Mutating a minibinder against a Bacillota sigma-70 factor

The starting design is a 63-residue minibinder whose three helices lie against a mostly helical surface of RNA polymerase sigma-70 factor from Bacillota. Every structure and outcome here comes from computer prediction, and none from a laboratory measurement.

Target sequence: MKLKLFQDNVIHRDPDYFRSLYEKYFLPLTEFAEAIVYDREEAKDIVQDVFFYLWDNAEKIRINKSIKHYLFSSVKHKALNRIRHYRIIDLHNDRIREAYLKAENENLQIYEDRIEKVTKAIDSLPEQMRKVINLRIKNEMKYEEIAEYLKVSVNTVKTHLKRAVKILKSNLASLV

Starting design: MSKEERKETYKFIKRLFNSGNKEAYKFGLDELEYYKEELGEKEYIELMIVALDKEDKYEDFLR

In silico complex, binder last:
């Protein structure tokens, strides 16, 4: 039972539960890791290492959020560490390492600038598209709930959302 | 959550949506909801825009 296995934020070792996690998440985790390390066999090794660590240390690991979150975060950290390790070996020259760190700081600034512009992009949408995007995202309404609220069809809601998303992608991309 | 942790979480969820894998997309929606309060409103809004852009790609006949 999932709730019993997470008592006190500790995973109890259960072969059937562990097997179900592996069967469900191995492929998605591998595809996620592969997108980071660009090597499917390395990605498989990372995912296997995460599952081995989870099994070996189940009673010591605290799950603060969810088992899905733990698995993807663990794979993310291991994949990034593998990439960082390879980069450090190649970046033994201090000048090259400093240029790399400068580029990462610039990427953080670009990210922050993009995020700050999101609200302005939404405010620039035509009225019907803006209403639907706000109901969907800010009010977290499902398509059928939006359709009932606005007295329109679900297809009309979908059409407005698709058009809104297209405009938002164009506007946010041009501002980057 | 620090600014760097927000950025990495944002990138993580965005990669799930862009993975081409239906289960990764579904997981991205779960993680987006889970991190909603920690990400900040603007990060949540942009990630929802990404998710909506990819929604048709991952729908099958079950719609």
């Amino acid at each position: 039972m999932k709730l019993k296995l997470f008592q006190d934020n500790v995973i109890h070792r259960d072969p059937d539960y562990f097997r179900s996690l592996y069967e469900k998440y191995f492929l998605p985790l591998t595809e996620f890791a592969e997108a980071i390390v660009y090597d499917r066999e390395e990605a498989k090794d990372i995912v296997q290492d995460v599952f081995f660590y989870l099994w070996d240390n189940a009673e010591k690991i605290r799950i603060n959020k969810s088992i899905k979150h733990y698995l993807f975060s663990s794979v993310k950290h291991k994949a990034l560490n593998r990439i960082r390790h390879y980069r450090i070996i190649d970046l033994h020259n201090d000048r090259i390492r400093e240029a790399y760190l400068k580029a990462e700081n610039e990427n953080l600034q670009i990210y922050e600038d993009r995020i700050e512009k999101v609200t302005k992009a939404i405010d620039s949408l035509p009225e019907q598209m803006r209403k639907v995007i706000n109901l969907r995202i800010k009010n977290e309404m499902k398509y059928e709930e939006i359709a009932e609220y606005l007295k329109v069809s679900v297809n009309t809601v979908k059409t407005h959302l698709k058009r809104a998303v297209k405009i938002l992608k164009s506007n946010l991309a041009s501002l980057v | 959550m620090s600014k760097e942790e927000r950025k990495e979480t944002y990138k993580f969820i965005k990669r799930l949506f862009n993975s081409g894998n239906k289960e990764a997309y579904k997981f991205g929606l779960d993680e987006l909801e889970y991190y909603k309060e920690e990400l900040g409103e603007k990060e949540y809004i942009e990630l929802m825009i990404v998710a909506l852009d990819k929604e048709d790609k991952y729908e099958d006949f079950l719609r």

The binder's first helix rests on target Phe32, Phe72, Leu108 and Tyr111. Its second runs past target Lys68 and His69, and its third covers target Ile115, Val118, Ile137 and Val165, forming salt bridges with target Lys162 and Lys169. Mutations are always in the binder, and each candidate is made from and compared with the baseline, the best design so far.

1. Problem: Lysine 3 to arginine comes with lysine 7 to methionine. Lys3 grazes target Glu112, and Lys7 lies against target Leu108 and Tyr111. For predicted binding, is this an upgrade or a downgrade? Solution: An upgrade, and both mutations carry forward. Arg3 forms a salt bridge with target Glu112 and leans on target Leu108, while Met7 keeps its predecessor's partners. Arginine's reach may help, as may an uncharged chain on a hydrophobic patch.

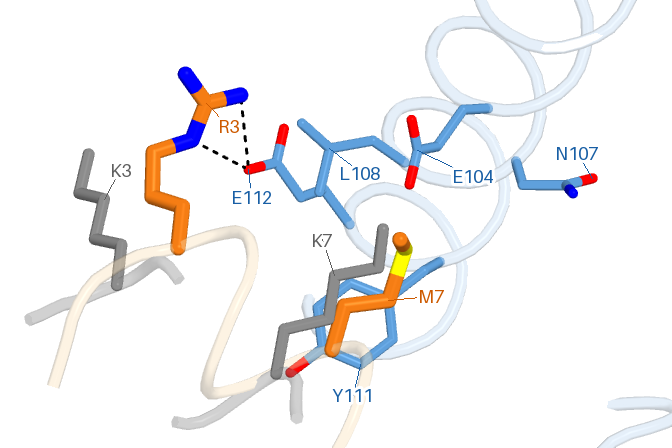
Lysine 3 to arginine and lysine 7 to methionine near target Leu108, Tyr111 and Glu112, with old side chains gray, new ones orange and target residues blue. Throughout, dashed lines are the polar contacts of just the one model drawn; the text counts only contacts that most of the models share.

2. Problem: Glutamate 8 to aspartate joins tyrosine 10 to leucine. Glu8 sits near the like-charged target Glu104, and Tyr10 rests on target Tyr111 and Ile115. Is the prediction stronger binder, weaker binder or no change? Solution: Weaker binder, so the baseline stays. No reliable pose emerges to show new contacts. Losing the aromatic ring may cost packing, but the shorter acid could also matter.

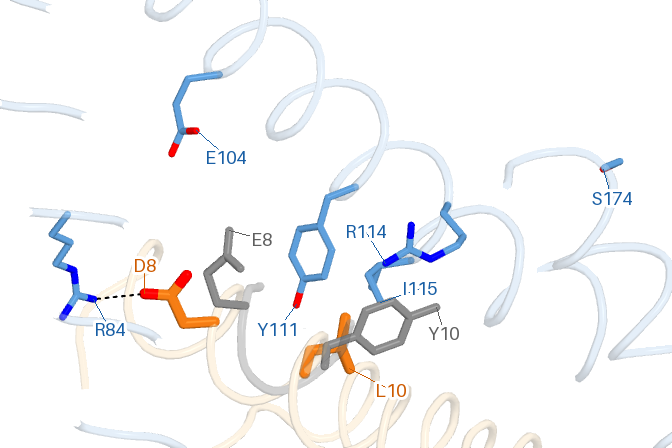
Glutamate 8 to aspartate and tyrosine 10 to leucine, with target Glu104, Tyr111 and Ile115.

3. Problem: Take glutamate 41 to arginine and glutamate 43 to lysine. Glu41 brushes target Lys138, while Glu43 hydrogen-bonds to target Tyr111 and touches target Ile115. True or false: this candidate is predicted to outperform the baseline. Solution: False; it falls far behind and is dropped. Its placement is uncertain, though two new positive charges may sit poorly by a surface bearing target Arg114 and Lys138.

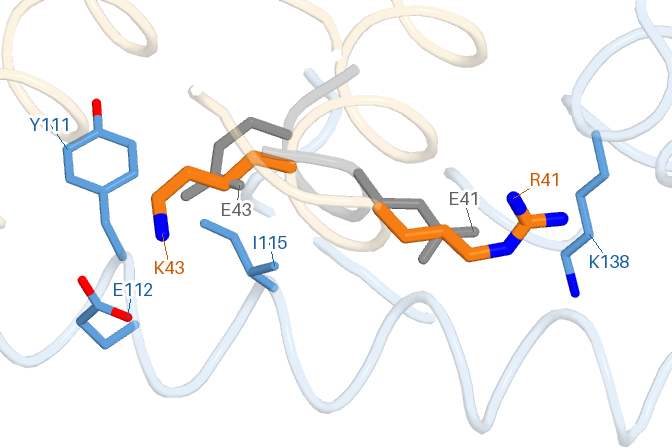
Glutamate 41 to arginine and glutamate 43 to lysine, with target Tyr111, Ile115 and Lys138.

4. Problem: Arginine 6 to leucine accompanies aspartate 53 to tyrosine. Arg6 skims target Tyr111, and Asp53 meets target Val165 and forms a salt bridge with target Lys169. How does this look for modelled binding? Solution: Poor; it deteriorates sharply, and neither mutation is kept. The complex cannot be modelled with confidence. Trading a salt bridge for a bulky ring is a plausible cause, though neither mutation is tested alone.

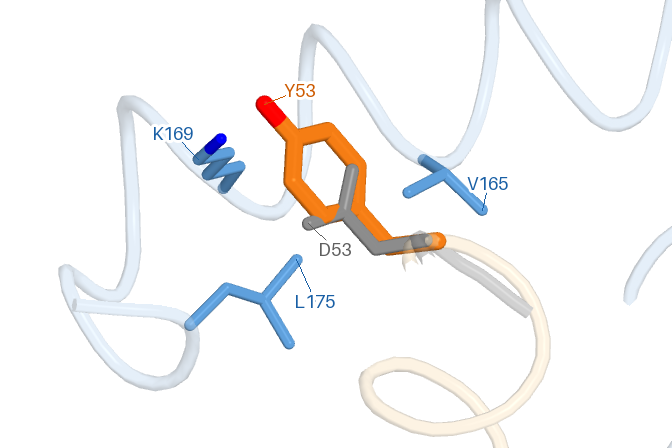
Aspartate 53 to tyrosine, laid onto the earlier design's pose, with target Val165, Lys169 and Leu175.

5. Problem: Phenylalanine 12 to isoleucine is paired with glutamate 43 to alanine. Phe12 contacts target Phe32, and Glu43 lies on target Tyr111 and Ile115, hydrogen-bonding to the former. Would this candidate be preferred over the baseline? Solution: Yes, it is predicted to bind better and becomes the baseline. Ile12 reaches target Ile36 as well as Phe32, while Ala43 hardly meets the target. The branched chain may fit that hydrophobic patch better, and the hydrogen bond appears dispensable.

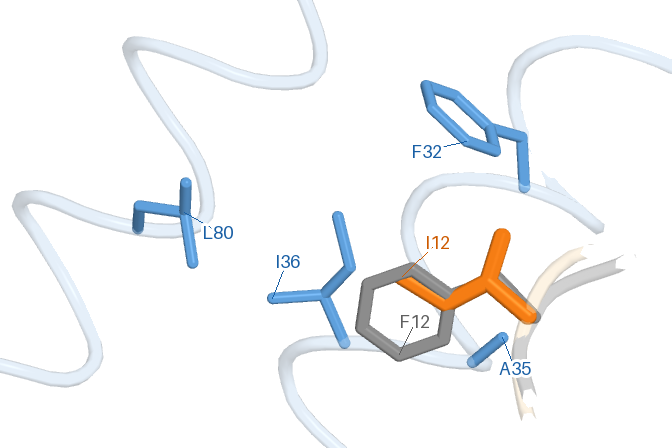
Phenylalanine 12 to isoleucine, with target Phe32, Ala35, Ile36 and Leu80.

6. Problem: Glutamate 46 to leucine replaces a residue that forms a salt bridge with target Arg114 and touches target Ile115 and Val118. Is that a computed upgrade or downgrade? Solution: An upgrade, and Leu46 stays. It settles against target Val118 and Leu175, and binder Lys14 gains a hydrogen bond to the backbone of target Leu175. Nonpolar packing seems to be worth more here than the charge pair.

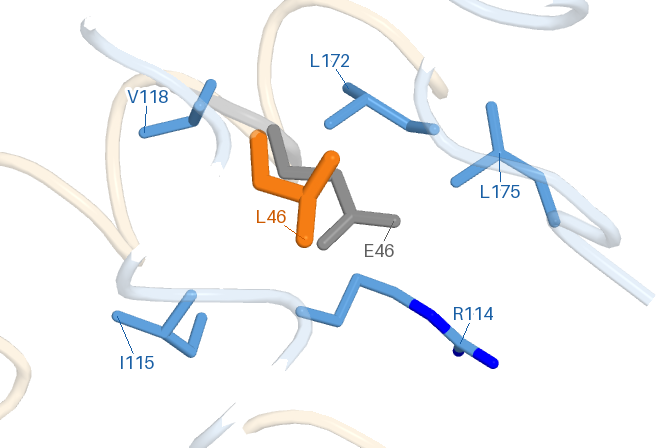
Glutamate 46 to leucine, with target Arg114, Ile115, Val118 and Leu175.

7. Problem: This candidate combines arginine 6 to lysine, lysine 14 to glutamate and glutamate 23 to aspartate. Arg6 grazes target Tyr111, Lys14 engages target Leu175 and Val176, and Glu23 rests on target Pro28. Which predicted bin fits: stronger, weaker or unchanged? Solution: Stronger, and all three are adopted. Lys6 remains peripheral, Glu14 pairs with target Arg114, and Asp23 pairs with target Lys68 while hydrogen-bonding to target Tyr25. Binder Glu8 gains salt bridges to target Arg84 and Arg87, though binder Asp30 loses its bridge to target Lys68. Better charge matching is a likely reason, with no single mutation isolated.

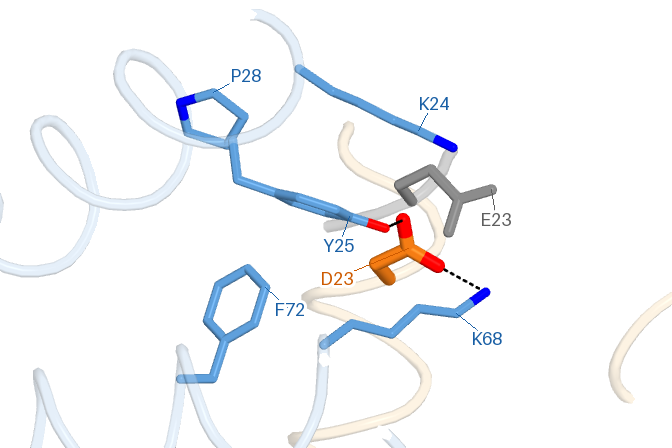
Glutamate 23 to aspartate, with target Tyr25, Pro28 and Lys68.

8. Problem: Consider asparagine 21 to leucine, glutamate 31 to tyrosine and lysine 42 to valine. Asn21 touches target Pro28, Glu31 forms a salt bridge with target Lys76, and Lys42 spans target Ile115 and Val118. True or false: modelled binding beats the baseline's. Solution: False; it underperforms, and the baseline holds. Leu21 adds target Leu27, but Tyr31 only skims the surface and Val42 no longer reaches target Val118. The lost bridge and shorter reach may outweigh the gain.

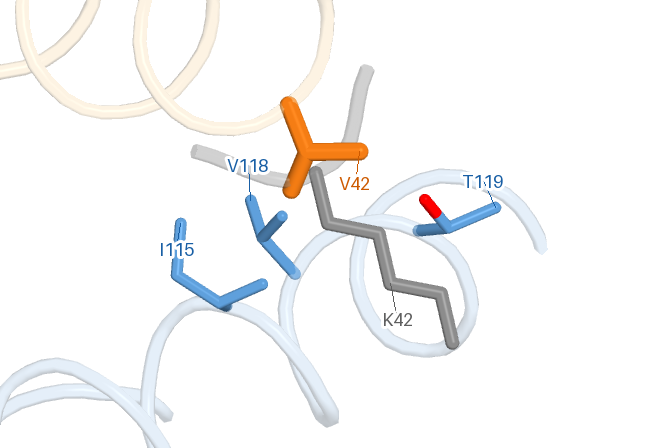
Lysine 42 to valine, with target Ile115, Val118 and Thr119.

9. Problem: Lysine 26 to glutamate comes with arginine 63 to aspartate. Lys26 is close to the similarly charged target Lys68, and Arg63, at the binder's tail, has no lasting partner. How does predicted binding look? Solution: Unremarkable; it is about the same, and the baseline stands. Glu26 forms a salt bridge with target Lys68, while Asp63 stays free. The contacts do not explain why this brings no gain.

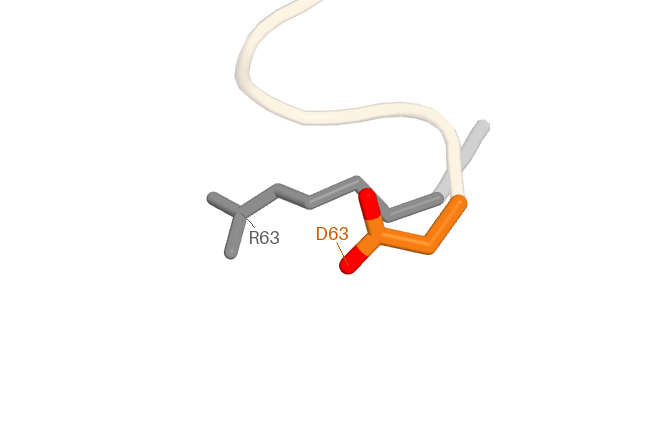
Arginine 63 to aspartate, with no target residue near enough to draw.

10. Problem: Glutamate 4 to isoleucine joins arginine 63 to aspartate. Glu4 scarcely meets target Arg87, and Arg63 is unengaged. Would this be preferred over the baseline? Solution: No; neither design is expected to bind better, so nothing is kept. Ile4 touches target Glu104 and Asp63 finds no partner. A hydrophobic chain against an acid probably offers little.

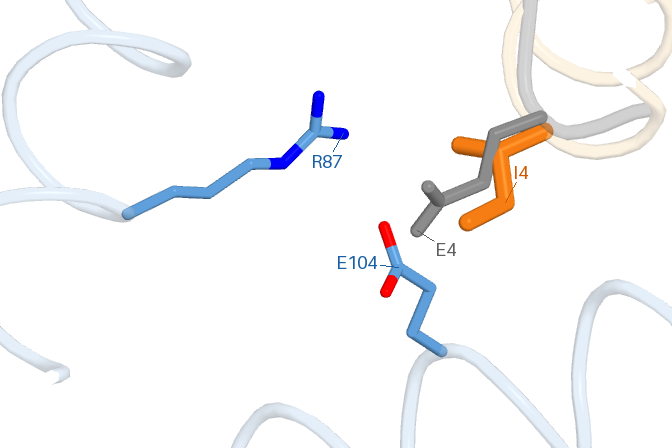
Glutamate 4 to isoleucine, with target Arg87 and Glu104.

11. Problem: The mutations are tyrosine 10 to phenylalanine, isoleucine 12 to leucine and glutamate 41 to isoleucine. Tyr10 lies on target Tyr111, Ile12 nestles among target Phe32, Ile36, Lys76 and Leu80, and Glu41 brushes target Lys138. Is the predicted result an upgrade or a downgrade? Solution: A downgrade, and it is set aside. Phe10 adds target Ile115, but Leu12 loses target Lys76 and Leu80, and Ile41 has no stable contact. Binder Glu8 also loses its salt bridges. The first helix may sit less snugly, though the responsible mutation is unclear.

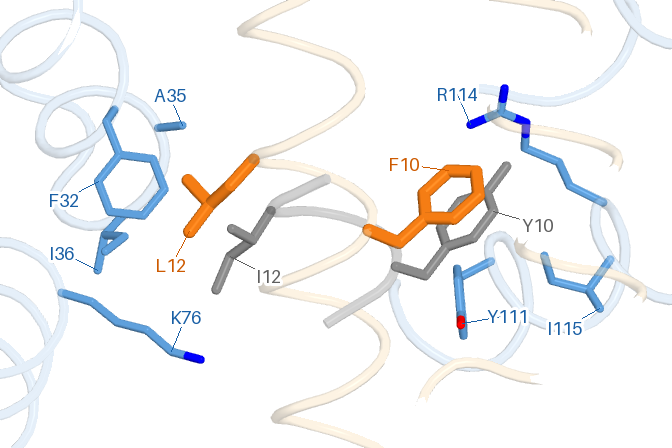
Tyrosine 10 to phenylalanine and isoleucine 12 to leucine, with target Phe32, Ile36, Tyr111 and Ile115.

12. Problem: Lysine 26 to glutamate, alone, reverses a positive charge lying near target Lys68. Does the prediction sort it as stronger, weaker or no change? Solution: No change, so the baseline remains. Glu26 again bridges to target Lys68. Perhaps water competes well enough for these charges that pairing them gains little.

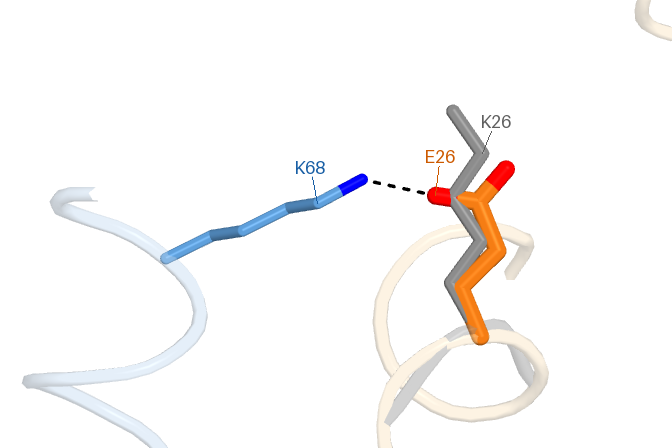
Lysine 26 to glutamate, with target Lys68.

13. Problem: Glutamate 8 to lysine alters a residue that pairs with target Arg84 and Arg87 and sits near target Glu104. True or false: it is expected to outperform the baseline. Solution: False; the two roughly tie, and Glu8 stays. Lys8 forms a salt bridge with target Glu104, hydrogen-bonds to target Tyr100 and touches target Ile83. This mixed neighborhood apparently offers partners for either charge.

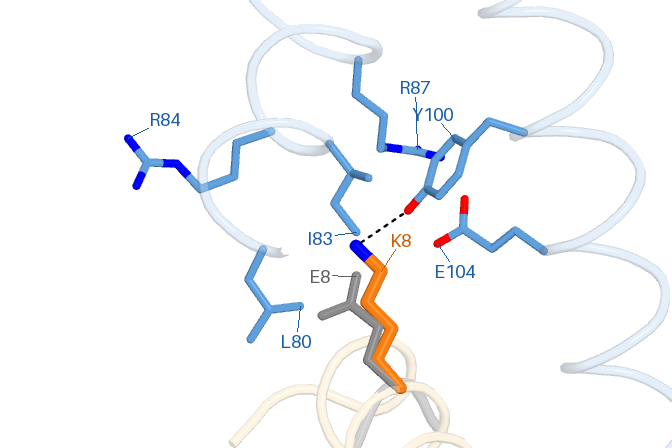
Glutamate 8 to lysine, with target Arg84, Arg87, Tyr100 and Glu104.

14. Problem: Glutamate 4 to isoleucine accompanies methionine 7 to leucine. Glu4 grazes target Arg87, and Met7 contacts target Glu104, Asn107, Leu108 and Tyr111. How does this look for computed binding? Solution: Essentially unchanged, and neither is adopted. Ile4 only brushes target Glu104, while Leu7 keeps all of methionine's partners except that glutamate. Either nonpolar chain seems to serve at position 7.

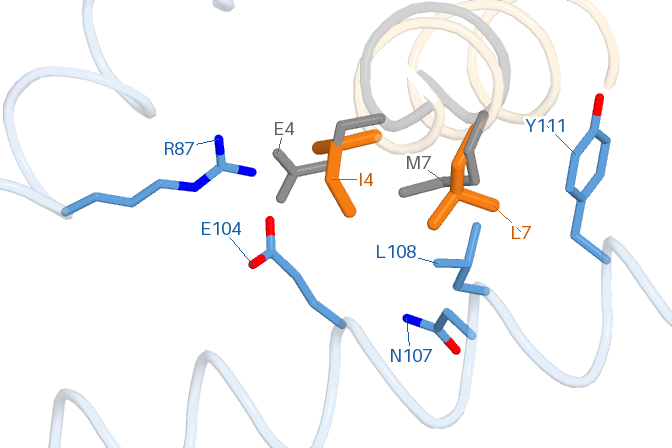
Glutamate 4 to isoleucine and methionine 7 to leucine, with target Glu104, Leu108 and Tyr111.

15. Problem: Arginine 63 to aspartate, by itself, changes a terminal residue with no persistent target contact. Would it be preferred over the baseline? Solution: No; predicted binding is about equal, and Arg63 remains. Asp63 is just as detached, which probably explains why its charge matters little.

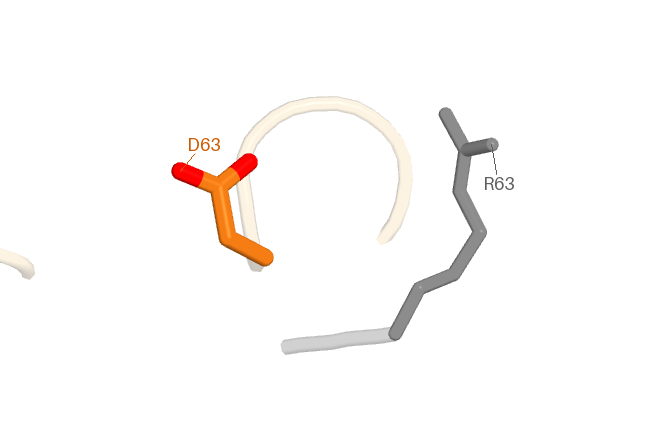
Arginine 63 to aspartate, with the old binder laid onto the new pose and no target residue close enough to draw.

16. Problem: Take methionine 7 to leucine, lysine 11 to glutamate and leucine 39 to glutamate. Met7 sits in the patch around target Leu108, Lys11 touches target Asn107, and Leu39 has no regular target partner. Is this a modelled upgrade or downgrade? Solution: A downgrade, so it is dropped. Leu7 keeps most of the packing, but Glu11 and Glu39 only graze target Asn107 and Tyr111, respectively. Binder Glu14 loses its bridge to target Arg114. Since Leu7 is tolerated in candidate 14, the added acids are the likelier cause.

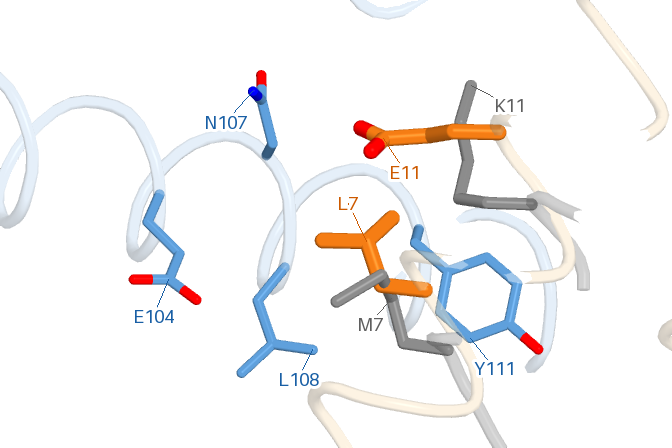
Methionine 7 to leucine and lysine 11 to glutamate, with target Asn107, Leu108 and Tyr111.

17. Problem: Arginine 15 to isoleucine joins lysine 26 to glutamate. Arg15 rests on target Ala35, and Lys26 is near target Lys68. Is the prediction stronger binder, weaker binder or no change? Solution: Stronger binder, and both carry forward. Ile15 covers target Phe32, Ala35 and Ile36, and Glu26 pairs with target Lys68. Because Glu26 alone makes no clear difference, the gain probably comes from Ile15 extending the hydrophobic contact beside binder Ile12.

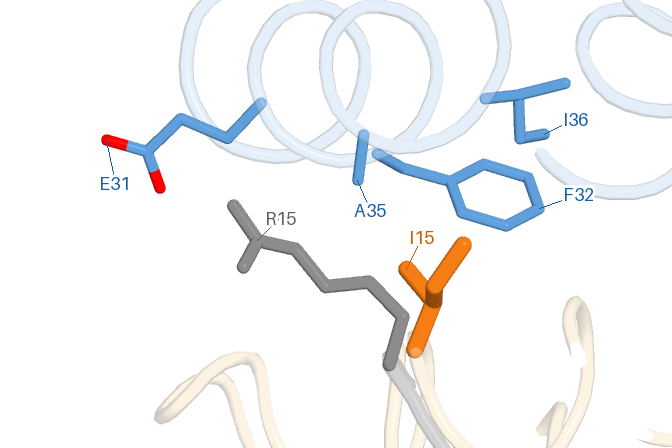
Arginine 15 to isoleucine, with target Phe32, Ala35 and Ile36.

18. Problem: Aspartate 23 to tyrosine comes with aspartate 56 to glutamine. Asp23 touches target Tyr25 and forms a salt bridge with target Lys68, while Asp56 forms one with target Lys162. True or false: this candidate is predicted to beat the baseline. Solution: False; it does worse and is not kept. Tyr23 hydrogen-bonds to target Lys24 and spreads over target Tyr25, Lys68 and Phe72, and Gln56 still touches target Lys162. Both salt bridges disappear, which the extra packing seemingly fails to repay.

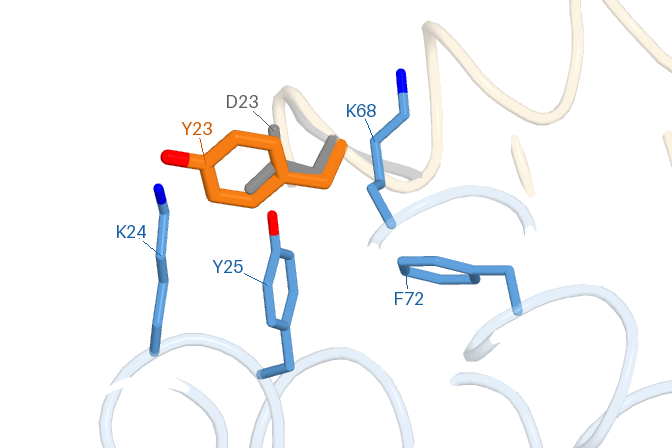
Aspartate 23 to tyrosine, with target Lys24, Tyr25, Lys68 and Phe72.

The best design is candidate 17, predicted to bind far better than the start and modelled with a confident interface. It carries the new residues Arg3, Lys6, Met7, Ile12, Glu14, Ile15, Asp23, Glu26, Ala43 and Leu46.

Final design: MSREEKMETYKIIEILFNSGNKDAYEFGLDELEYYKEELGEKAYILLMIVALDKEDKYEDFLR

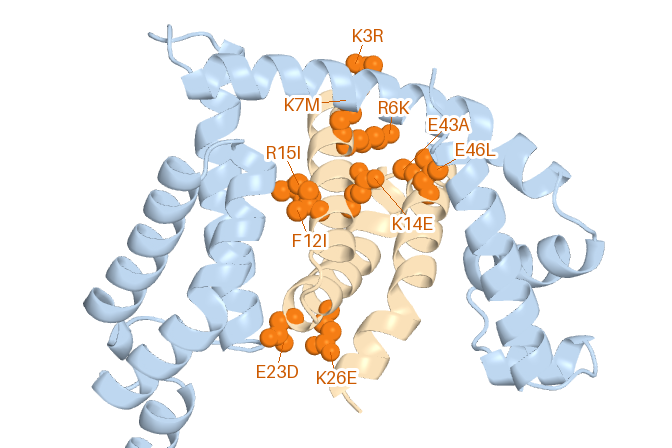
The final complex, with the target pale blue, the binder pale orange and side chains that differ from the start as orange spheres.

Against this target, the predictions favor nonpolar side chains on the hydrophobic patches: isoleucines at binder positions 12 and 15 over target Phe32 and Ile36, methionine or leucine at 7 against target Leu108 and Tyr111, and leucine at 46 beside target Val118. Binder Leu16 and Phe27 cover target Phe72, and binder Ile45, Met48 and Leu52 cover target Ile137, though these positions are never varied.

Around the patches, the predictions favor acids at binder positions 14, 23, 31, 53 and 56, facing target Arg114, Lys68, Lys76, Lys169 and Lys162, respectively. Either charge is tolerated at 8, 26 and 63, so a new salt bridge is no guarantee of a gain. On the less certain evidence of combined mutations, they discourage replacing the paired acids at 23, 31, 53 and 56 with neutral residues, placing positive charges at 41 and 43, adding acids at 11 and 39, or giving up the tyrosine at 10.